The target is a phage protein from Romboutsia, possibly a single domain of it, and the binder is a minibinder of 89 residues.

Target sequence: MLEKLSQIRKDAYLEYLALSYRLRDDRNMFAEDKERLKKQAYKKYKDLEEEIDEIEFAIEMEELHNSRPVDVQI

Starting design: SSKLEKKIEELEKALEKIDKATDKAKSKADFSKIADLLFDAAEAMQEIEDEFDENDDDAIYDEVEEAAEMLEDALYNFFDKRGKYQANN

Modelled complex:
């Protein structure tokens, strides 16, 4: 799951980059529409990055719990 | 700037390999590997652009621009070929 999600995240970044190149050369679209489309594509990439970070953090926490005594007192 | 020129040359070599692989890609796994290489190339391009902006080296401006154009072309080729593959598979 994490590897597949990482591939989808990389693909989303490449799509954002290709869109940015295309919009840079477009002479017919308003700047507001260009910015909106780029923000939407970039947000898709960032949302995937955040999801991956959350999964990685959960894995790290599970590993810590498995490696620590349950009865540790502060 | 000699260090930056080497980074540009390495990126351009990588992009040439990426284009050749894209032209020959015949499977989902091929396109996934190419996407990974393109992602790495995009990161390398960003590093080159950042170093170019910091050093303000006009002598290599044309080289930086050429590398960016190669990345743009490689992105378009990748999505074109993958799109055609997906439509037929």
């Amino acid at each position: 799951m994490l590897e597949k999600l990482s591939q989808i995240r990389k693909d989303a970044y490449l799509e954002y980059l290709a869109l940015s190149y295309r919009l840079r050369d477009d002479r017919n679209m308003f700047a507001e529409d260009k910015e909106r489309l780029k923000k939407q594509a970039y947000k898709k990439y960032k949302d995937l990055e955040e999801e991956i970070d959350e999964i990685e953090f959960a894995i790290e926490m599970e590993e810590l719990h498995n490696s620590r005594p349950v009865d540790v007192q502060i | 700037s000699s260090k930056l020129e080497k980074k540009i040359e390495e990126l351009e070599k990588a992009l040439e390999k990426i284009d050749k692989a894209t032209d020959k890609a015949k499977s989902k796994a091929d396109f996934s590997k190419i996407a990974d290489l393109l992602f790495d190339a995009a990161e390398a391009m960003q590093e080159i652009e950042d170093e170019f902006d910091e050093n303000d080296d006009d002598a290599i401006y044309d080289e930086v621009e050429e590398a960016a154009e190669m990345l743009e072309d490689a992105l378009y080729n990748f999505f074109d070929k993958r799109g055609k593959y997906q439509a037929n598979n």

Every structure and every ranking here was computed; no affinity was measured, so "better" and "worse" describe what a model expected, not what a test tube showed.

The starting design laid two of its helices, the second and the third, against a helical surface of the target. On helix 2, the binder's Asp36 hydrogen-bonded to the target's Gln7 and formed a salt bridge with its Lys10. Leu38 rested on the target's Leu14, and Phe39 lay against Lys10 and Tyr13. On helix 3, the binder's Leu75 filled a greasy patch made by the target's Leu14, Leu17 and Tyr21, while Phe79 covered Leu14, Glu15 and Ala18. Around that patch, the binder's Glu72 touched Tyr21 and paired with Arg24, though it also sat close to the like-charged Asp25. Tyr76 reached the backbone of Arg22 with a hydrogen bond, and Arg82 formed a salt bridge with Asp11.

Replacements were then tried in sequence, each candidate built on the running best. A candidate predicted to bind better became the new running best; otherwise its replacements were dropped.

## A35Y, F39L and A68E

The first candidate combined A35Y and F39L on the binder's helix 2 with A68E on helix 3. Its predicted affinity was far lower, so the starting design remained the running best. Before the change, Ala35 made only slight contact with the target's Leu14, and Ala68 only slight contact with Tyr21. Phe39 was the real contributor, lying against Lys10 and Tyr13. The model could not place the new side chains reliably, so their contacts cannot be read. Losing the aromatic ring at 39 may have hurt, but the three replacements were never separated.

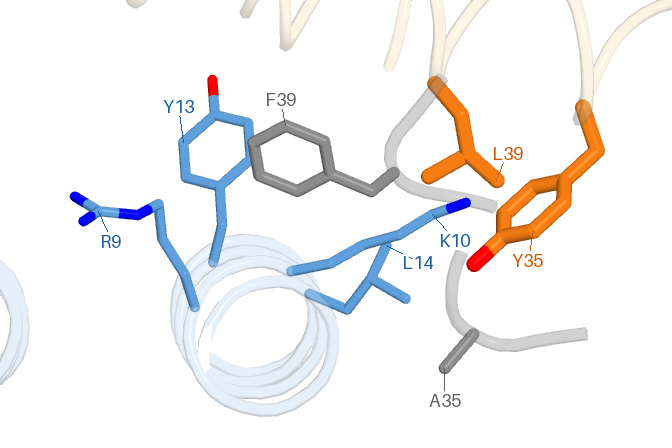
Close-up of F39L and A35Y, with the old side chains in gray, the new ones in orange, and the target's Arg9, Lys10, Tyr13 and Leu14 in blue. Dashes in these pictures mark polar contacts in a single prediction; the text goes by what most predictions agree on, which may be fewer bonds.

## A42W, E72Y and L75W

This candidate brought in three large aromatic side chains: A42W on helix 2, and E72Y and L75W on helix 3. It was predicted to bind far worse than the running best, which stayed as it was. Ala42 had brushed the target's Tyr13 and Leu17, Glu72 had paired with Arg24, and Leu75 had sat among Leu14, Leu17 and Tyr21. Again the model offered no dependable arrangement for the replacements. A likely problem is bulk, since tryptophan is much larger than either alanine or leucine, though the result belongs to the trio.

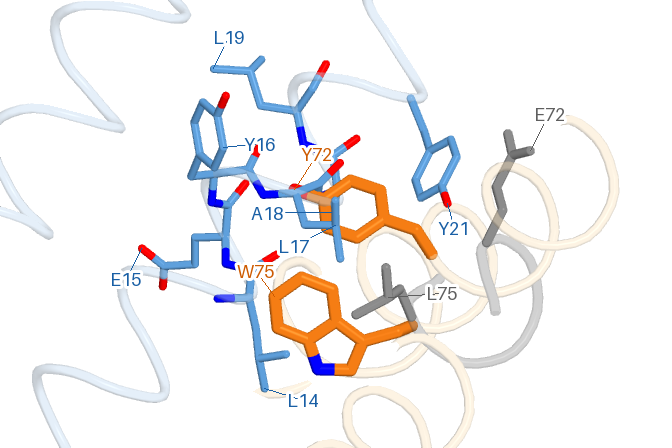
Close-up of L75W and E72Y, laid onto the earlier design's pose, with the target's Leu14, Leu17, Ala18 and Tyr21 among the residues drawn.

## F39Y and E72V

Here the binder's Phe39 became tyrosine, which keeps the ring and adds a hydroxyl, while Glu72 became valine. Predicted affinity fell a long way, and the running best did not change. The old Phe39 had covered the target's Lys10 and Tyr13; the old Glu72 had touched Tyr21 and formed the salt bridge with Arg24. No trustworthy pose came back for either new residue. Valine carries no charge and cannot pair with Arg24, which may be part of the cost, but the share due to F39Y remained unknown.

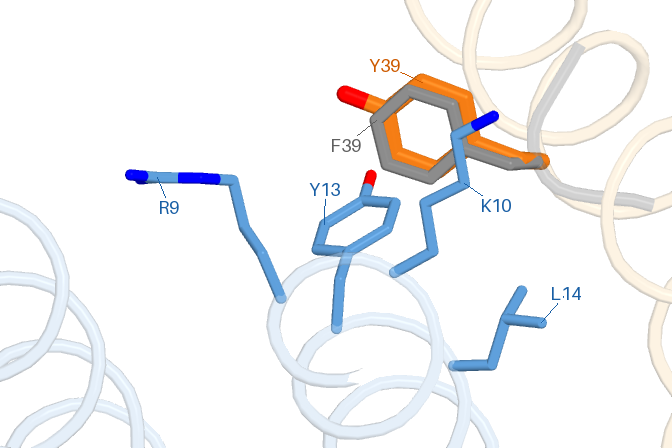
Close-up of F39Y beside the target's Arg9, Lys10, Tyr13 and Leu14.

## E72K

A single replacement this time: the binder's Glu72, on helix 3, became lysine, reversing its charge. This candidate was predicted to bind better and became the new running best. Glu72 had paired with the target's Arg24 while sitting close to the like-charged Asp25. Lys72 turned that around, pairing with Asp25 and sitting near Arg24, and it kept its contact with Tyr21. One salt bridge was thus exchanged for another, so charge alone does not explain the gain. The binder's Tyr76 also picked up contacts with Tyr21 and Arg22, which may have helped.

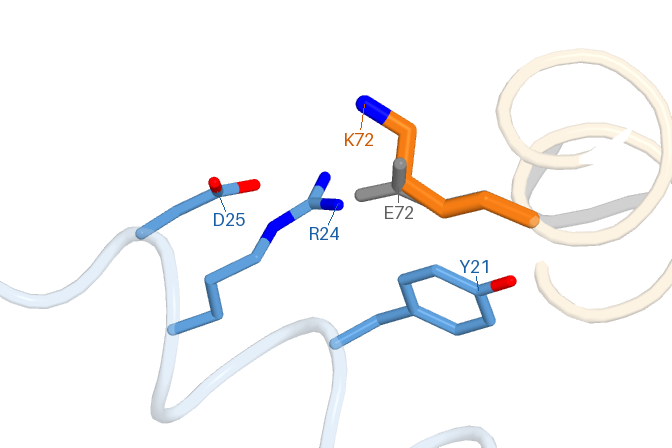
Close-up of E72K with the target's Tyr21, Arg24 and Asp25.

## F39I, E69Q and R82L

Built on the lysine at 72, this candidate joined F39I on helix 2 with E69Q and R82L on helix 3. It was predicted to bind worse, and the running best was kept. Ile39 still covered the target's Lys10 but touched Leu14 instead of Tyr13. Gln69 exchanged a light touch on Arg24 for one on Asp25. Leu82, being uncharged, could not keep the salt bridge that Arg82 had made with Asp11, a plausible reason for the drop. New contacts from the binder's Ser32, Glu49 and Glu65, including two salt bridges to Arg24, did not make up for it.

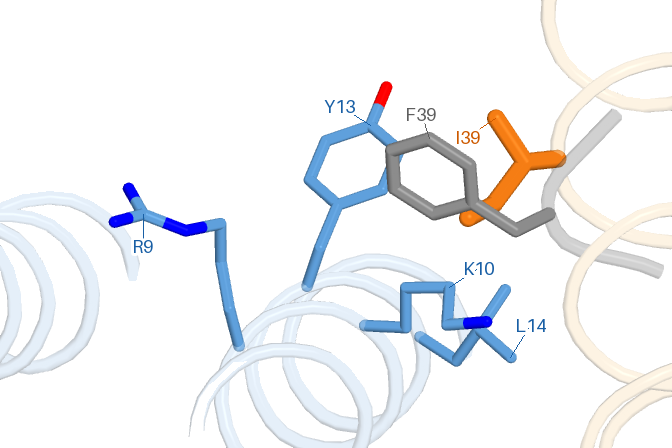
Close-up of F39I with the target's Arg9, Lys10, Tyr13 and Leu14.

## A35K, E43K and A68S

Two lysines entered helix 2, through A35K and E43K, and a serine entered helix 3, through A68S. Predicted affinity was higher, and all three replacements were carried forward. Ala35 had offered little, whereas Lys35 formed a salt bridge with the target's Asp11 and a hydrogen bond with Gln7. Glu43 had made no steady contact; Lys43 lay against Tyr13 and hydrogen-bonded to Tyr45. Ser68 kept the backbone hydrogen bond to Tyr21 and added one from its side chain. The new polar contacts probably account for the gain, but how much each contributed is unknown.

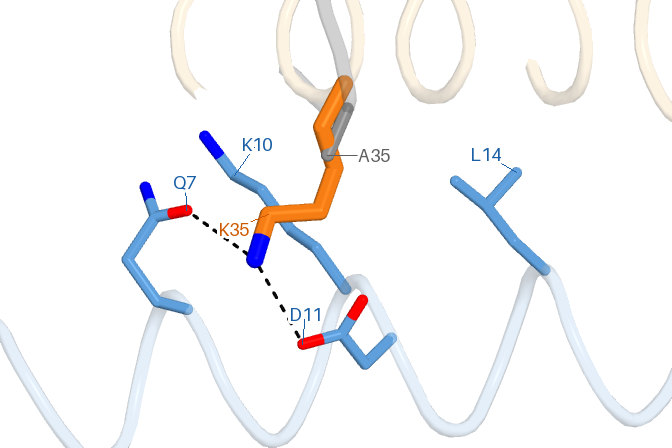
Close-up of A35K with the target's Gln7, Lys10, Asp11 and Leu14.

## K35P, S68A and F79L

The next candidate changed the new Lys35 to proline, returned Ser68 to alanine, and trimmed Phe79 to leucine. Predicted affinity was far lower, leaving the running best in place. Pro35 only grazed the target's Gln7, Asp11 and Leu14, where Lys35 had bonded to the first two. Ala68 lost both hydrogen bonds to Tyr21, and Leu79 kept just a faint touch on Ala18. Proline has no charge to offer Asp11, which may explain part of the fall. Contacts also weakened elsewhere: Lys43 lost its bond to Tyr45, and Lys72 its salt bridge with Asp25.

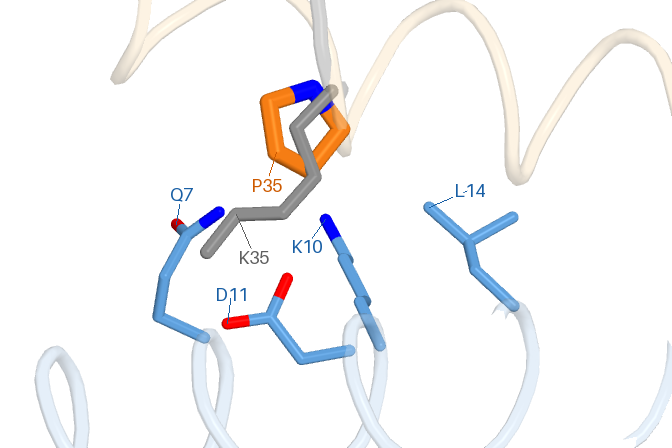
Close-up of K35P with the target's Gln7, Lys10, Asp11 and Leu14.

## Q46M, K72Y and L75V

This combination placed methionine at 46 on helix 2, and tyrosine at 72 and valine at 75 on helix 3. It was predicted to bind worse, so the running best stood. Met46 lost the hydrogen bond Gln46 had made to the target's Tyr13. Tyr72 lay on Leu17 and Tyr21 but gave up the salt bridge with Asp25. Val75 kept only Leu14, where Leu75 had also reached Leu17, Ala18 and Tyr21. Valine's smaller side chain could well be at fault, though it was not tested alone. The binder's Glu69 gained contact with Tyr21 without rescuing the prediction.

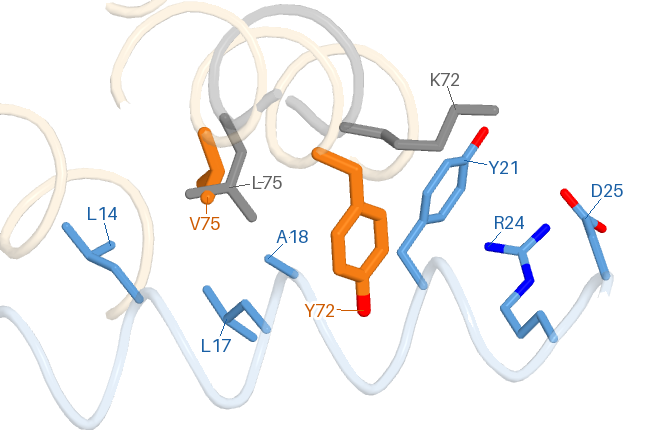
Close-up of L75V and K72Y with the target's Leu14, Leu17, Ala18, Tyr21, Arg24 and Asp25.

## K43L, L71M and K72I

Three binder positions changed together: Lys43 to leucine, Leu71 to methionine, and Lys72 to isoleucine. The candidate was predicted to bind far worse and was set aside. Leu43 lost steady contact with the target altogether, where Lys43 had met Tyr13 and Tyr45. Met71 traded Leu17 for a light touch on Tyr21. Ile72 stayed against Tyr21 but no longer paired with Asp25. Removing two lysines that made polar contacts is a reasonable explanation, and nearby bonds from Ser68 and Glu69 disappeared as well.

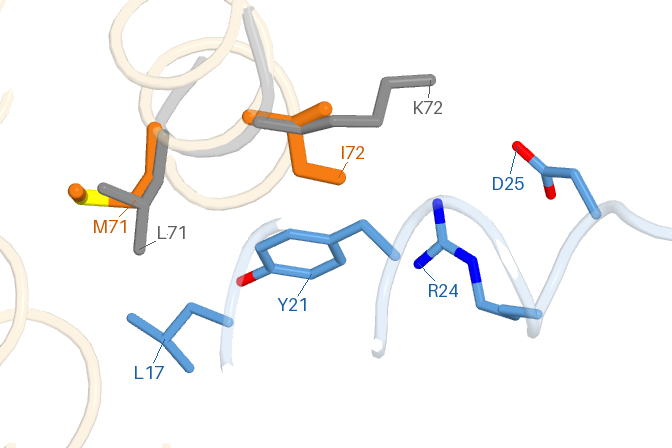
Close-up of K72I and L71M with the target's Leu17, Tyr21, Arg24 and Asp25.

## L75F

One replacement, L75F, tested the greasy center of the binder's helix 3 by itself. Predicted affinity dropped steeply, and the running best was unchanged. Leu75 had been in contact with the target's Leu14, Leu17, Ala18 and Tyr21. With phenylalanine there, the model no longer gave a reliable pose, so no new contacts can be described. Phenylalanine is larger than leucine, and the space between these four residues may not accommodate it. Because nothing else changed, the loss can be assigned to this replacement.

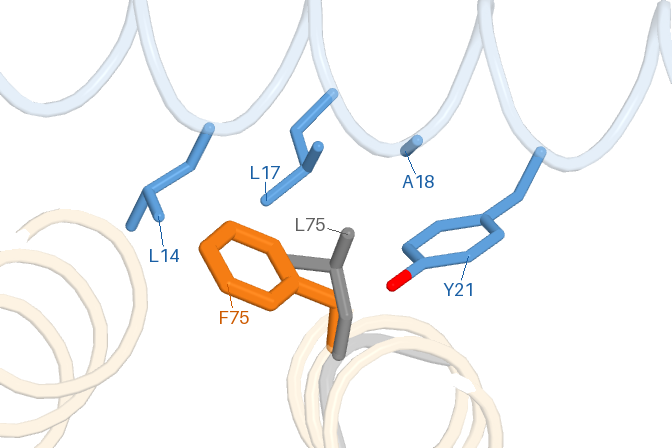
Close-up of L75F, laid onto the earlier design's pose, with the target's Leu14, Leu17, Ala18 and Tyr21.

## Y76I and F79H

Two aromatic residues on helix 3 were replaced, Tyr76 by isoleucine and Phe79 by histidine. Predicted affinity was essentially unchanged, so the running best was retained. The contacts suggested otherwise. Tyr76 had touched the target's Tyr21 and hydrogen-bonded to the backbone of Arg22, while Ile76 made no steady contact. Phe79 had covered Leu14, Glu15 and Ala18, while His79 only skimmed Leu14 and Ala18. The contacts do not explain why so much could go at so little predicted cost.

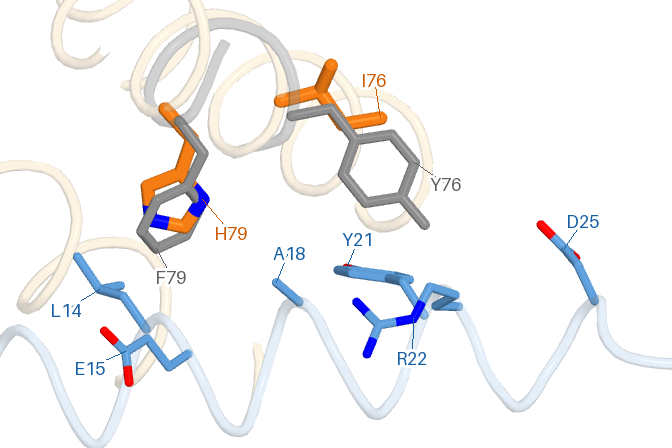
Close-up of F79H and Y76I with the target's Leu14, Glu15, Ala18, Tyr21 and Arg22 among the residues drawn.

## K35S, L75F and F79W

L75F returned, now accompanied by K35S on helix 2 and F79W on helix 3. The candidate was predicted to bind far worse, and the running best held. At stake were Lys35's bonds to the target's Gln7 and Asp11, Leu75's place among Leu14, Leu17, Ala18 and Tyr21, and Phe79's cover over Leu14, Glu15 and Ala18. None of the new side chains could be placed with confidence. L75F had already caused a large predicted loss by itself and may suffice as the reason, so little can be learned about the serine or the tryptophan.

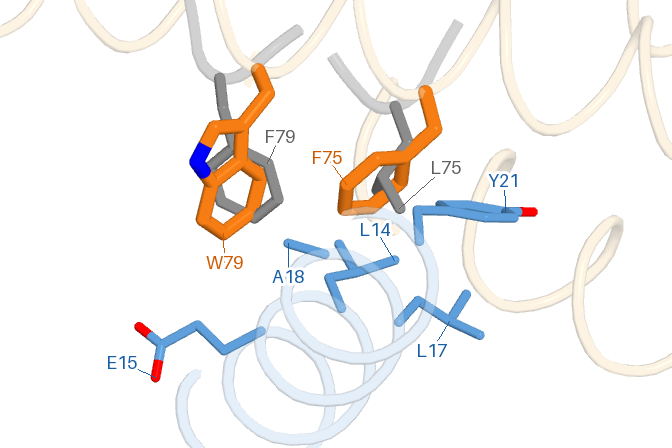
Close-up of L75F and F79W with the target's Leu14, Glu15, Leu17, Ala18 and Tyr21.

## F39Y and A42G

F39Y also came back, this time paired with A42G, both on helix 2. This candidate was predicted to bind better and became the running best. Tyr39 held on to the target's Lys10 and Tyr13, added contact with Arg9, and hydrogen-bonded to Tyr45. Gly42 gave up the alanine's contact with Tyr13, but its backbone hydrogen-bonded to that same tyrosine. The hydroxyl that tyrosine adds to phenylalanine probably helped, although the two replacements were not tested apart. The gain came despite the loss of Leu71's contact with Leu17 and Tyr76's bond to the backbone of Arg22.

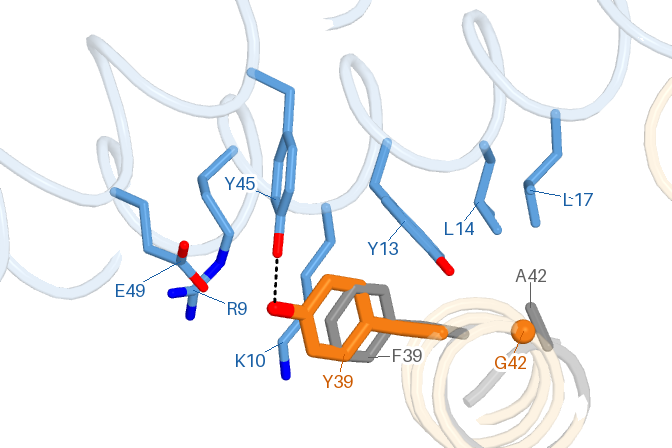
Close-up of F39Y and A42G with the target's Arg9, Lys10, Tyr13, Leu14 and Tyr45 among the residues drawn.

## L75A

Leu75 was again changed alone, now to the much smaller alanine. The candidate was predicted to bind far worse, and the running best stayed. Ala75 made no steady contact with the target, losing Leu14, Leu17, Ala18 and Tyr21 at once. The simplest inference is that alanine is too short to fill the space leucine had occupied. Leu71 regained its contact with Leu17, but Tyr39 lost its bond to Tyr45 and Ser68 lost its side-chain bond to Tyr21.

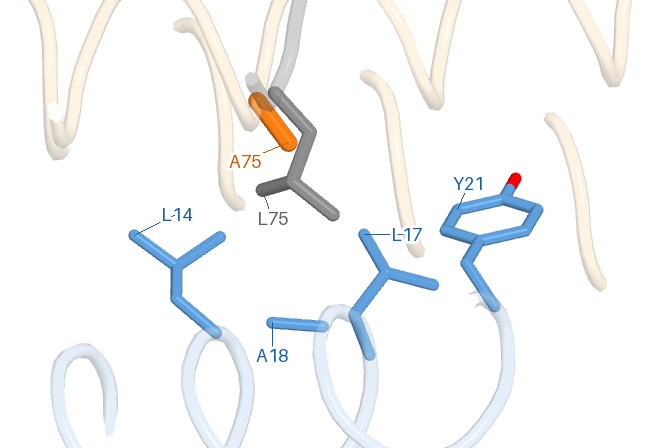
Close-up of L75A with the target's Leu14, Leu17, Ala18 and Tyr21.

## S32L and L75H

This candidate paired S32L, near the start of the helix 2 contacts, with L75H on helix 3. Its predicted affinity was far lower, and the running best was not replaced. Leu32 settled against the target's Gln7, which Ser32 had only brushed. His75 touched the same four residues as Leu75 and even hydrogen-bonded to the backbone of Leu14. Contact alone was evidently not enough; a polar ring may be a poor match for so greasy a patch. Asp36 also lost its bond to Gln7, and Tyr39 its contacts with Arg9 and Tyr45.

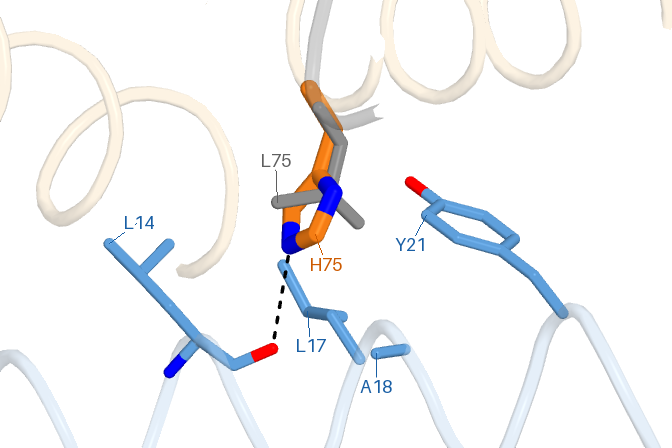
Close-up of L75H with the target's Leu14, Leu17, Ala18 and Tyr21.

## L38Q, K43R and K72L

The last candidate changed Leu38 to glutamine and Lys43 to arginine on helix 2, and Lys72 to leucine on helix 3. It was predicted to bind far worse, leaving the running best as it was. Gln38 still rested on the target's Leu14. Arg43 kept Tyr13 but lost the hydrogen bond to Tyr45. Leu72 touched Ala18 and Tyr21 but, without a charge, could not pair with Asp25, which may be part of the reason. Gln46 and Glu49 gained bonds to Tyr13 and Tyr21, yet Asp36 lost its bond to Gln7.

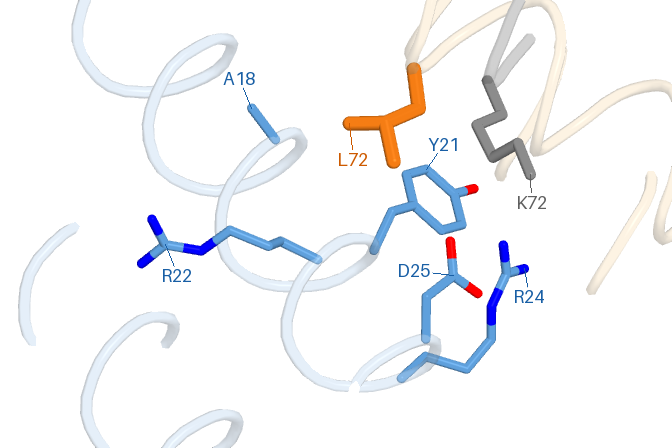
Close-up of K72L with the target's Ala18, Tyr21, Arg22, Arg24 and Asp25.

## The final design

The overall best was the candidate that introduced F39Y and A42G. It also carried A35K, E43K, A68S and E72K, and was predicted to bind far better than the starting design, with a confidently modelled interface.

Final design: SSKLEKKIEELEKALEKIDKATDKAKSKADFSKIKDLLYDAGKAMQEIEDEFDENDDDAIYDEVEEASEMLKDALYNFFDKRGKYQANN

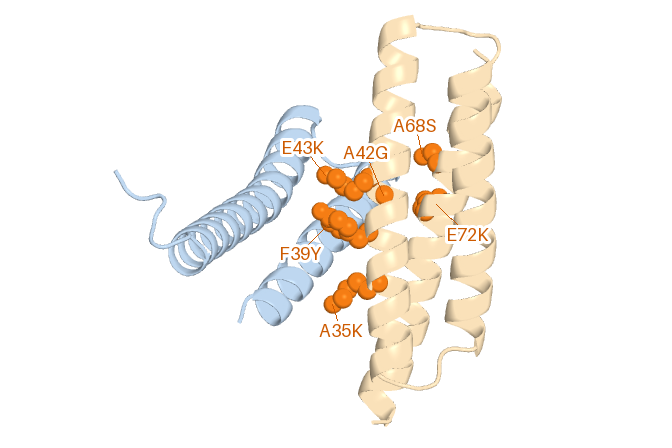
The whole final complex, with the target in pale blue, the binder in pale orange, and the side chains that differ from the start as orange spheres.

## What this target wants from a binder

The predictions most clearly favor leucine at binder position 75, facing the target's Leu14, Leu17, Ala18 and Tyr21. Phenylalanine and alanine each failed there alone, and tryptophan, valine and histidine failed in company. Avoid larger, smaller or polar side chains at this spot.

At 72, lysine beat glutamate in a clean comparison, with a salt bridge to the target's Asp25. Uncharged side chains there always came with lower predicted affinity, but never by themselves. Lysines at 35 and 43 are favored too, the first for Asp11 and Gln7, the second for Tyr13 and Tyr45. Serine at 68 suits Tyr21. These three arrived together, so their separate worth is uncertain.

At 39, an aromatic side chain looks best for the target's Lys10 and Tyr13. Tyrosine can also reach Tyr45, but it succeeded only alongside glycine at 42 and had failed earlier beside valine at 72, so its context matters. Keeping Asp36 for Gln7 and Lys10, Leu38 for Leu14, and Arg82 for Asp11 is sensible, though the evidence is thinner. Positions 76 and 79 appear more forgiving, since changing both to isoleucine and histidine barely moved the prediction; that tolerance may not extend to every side chain.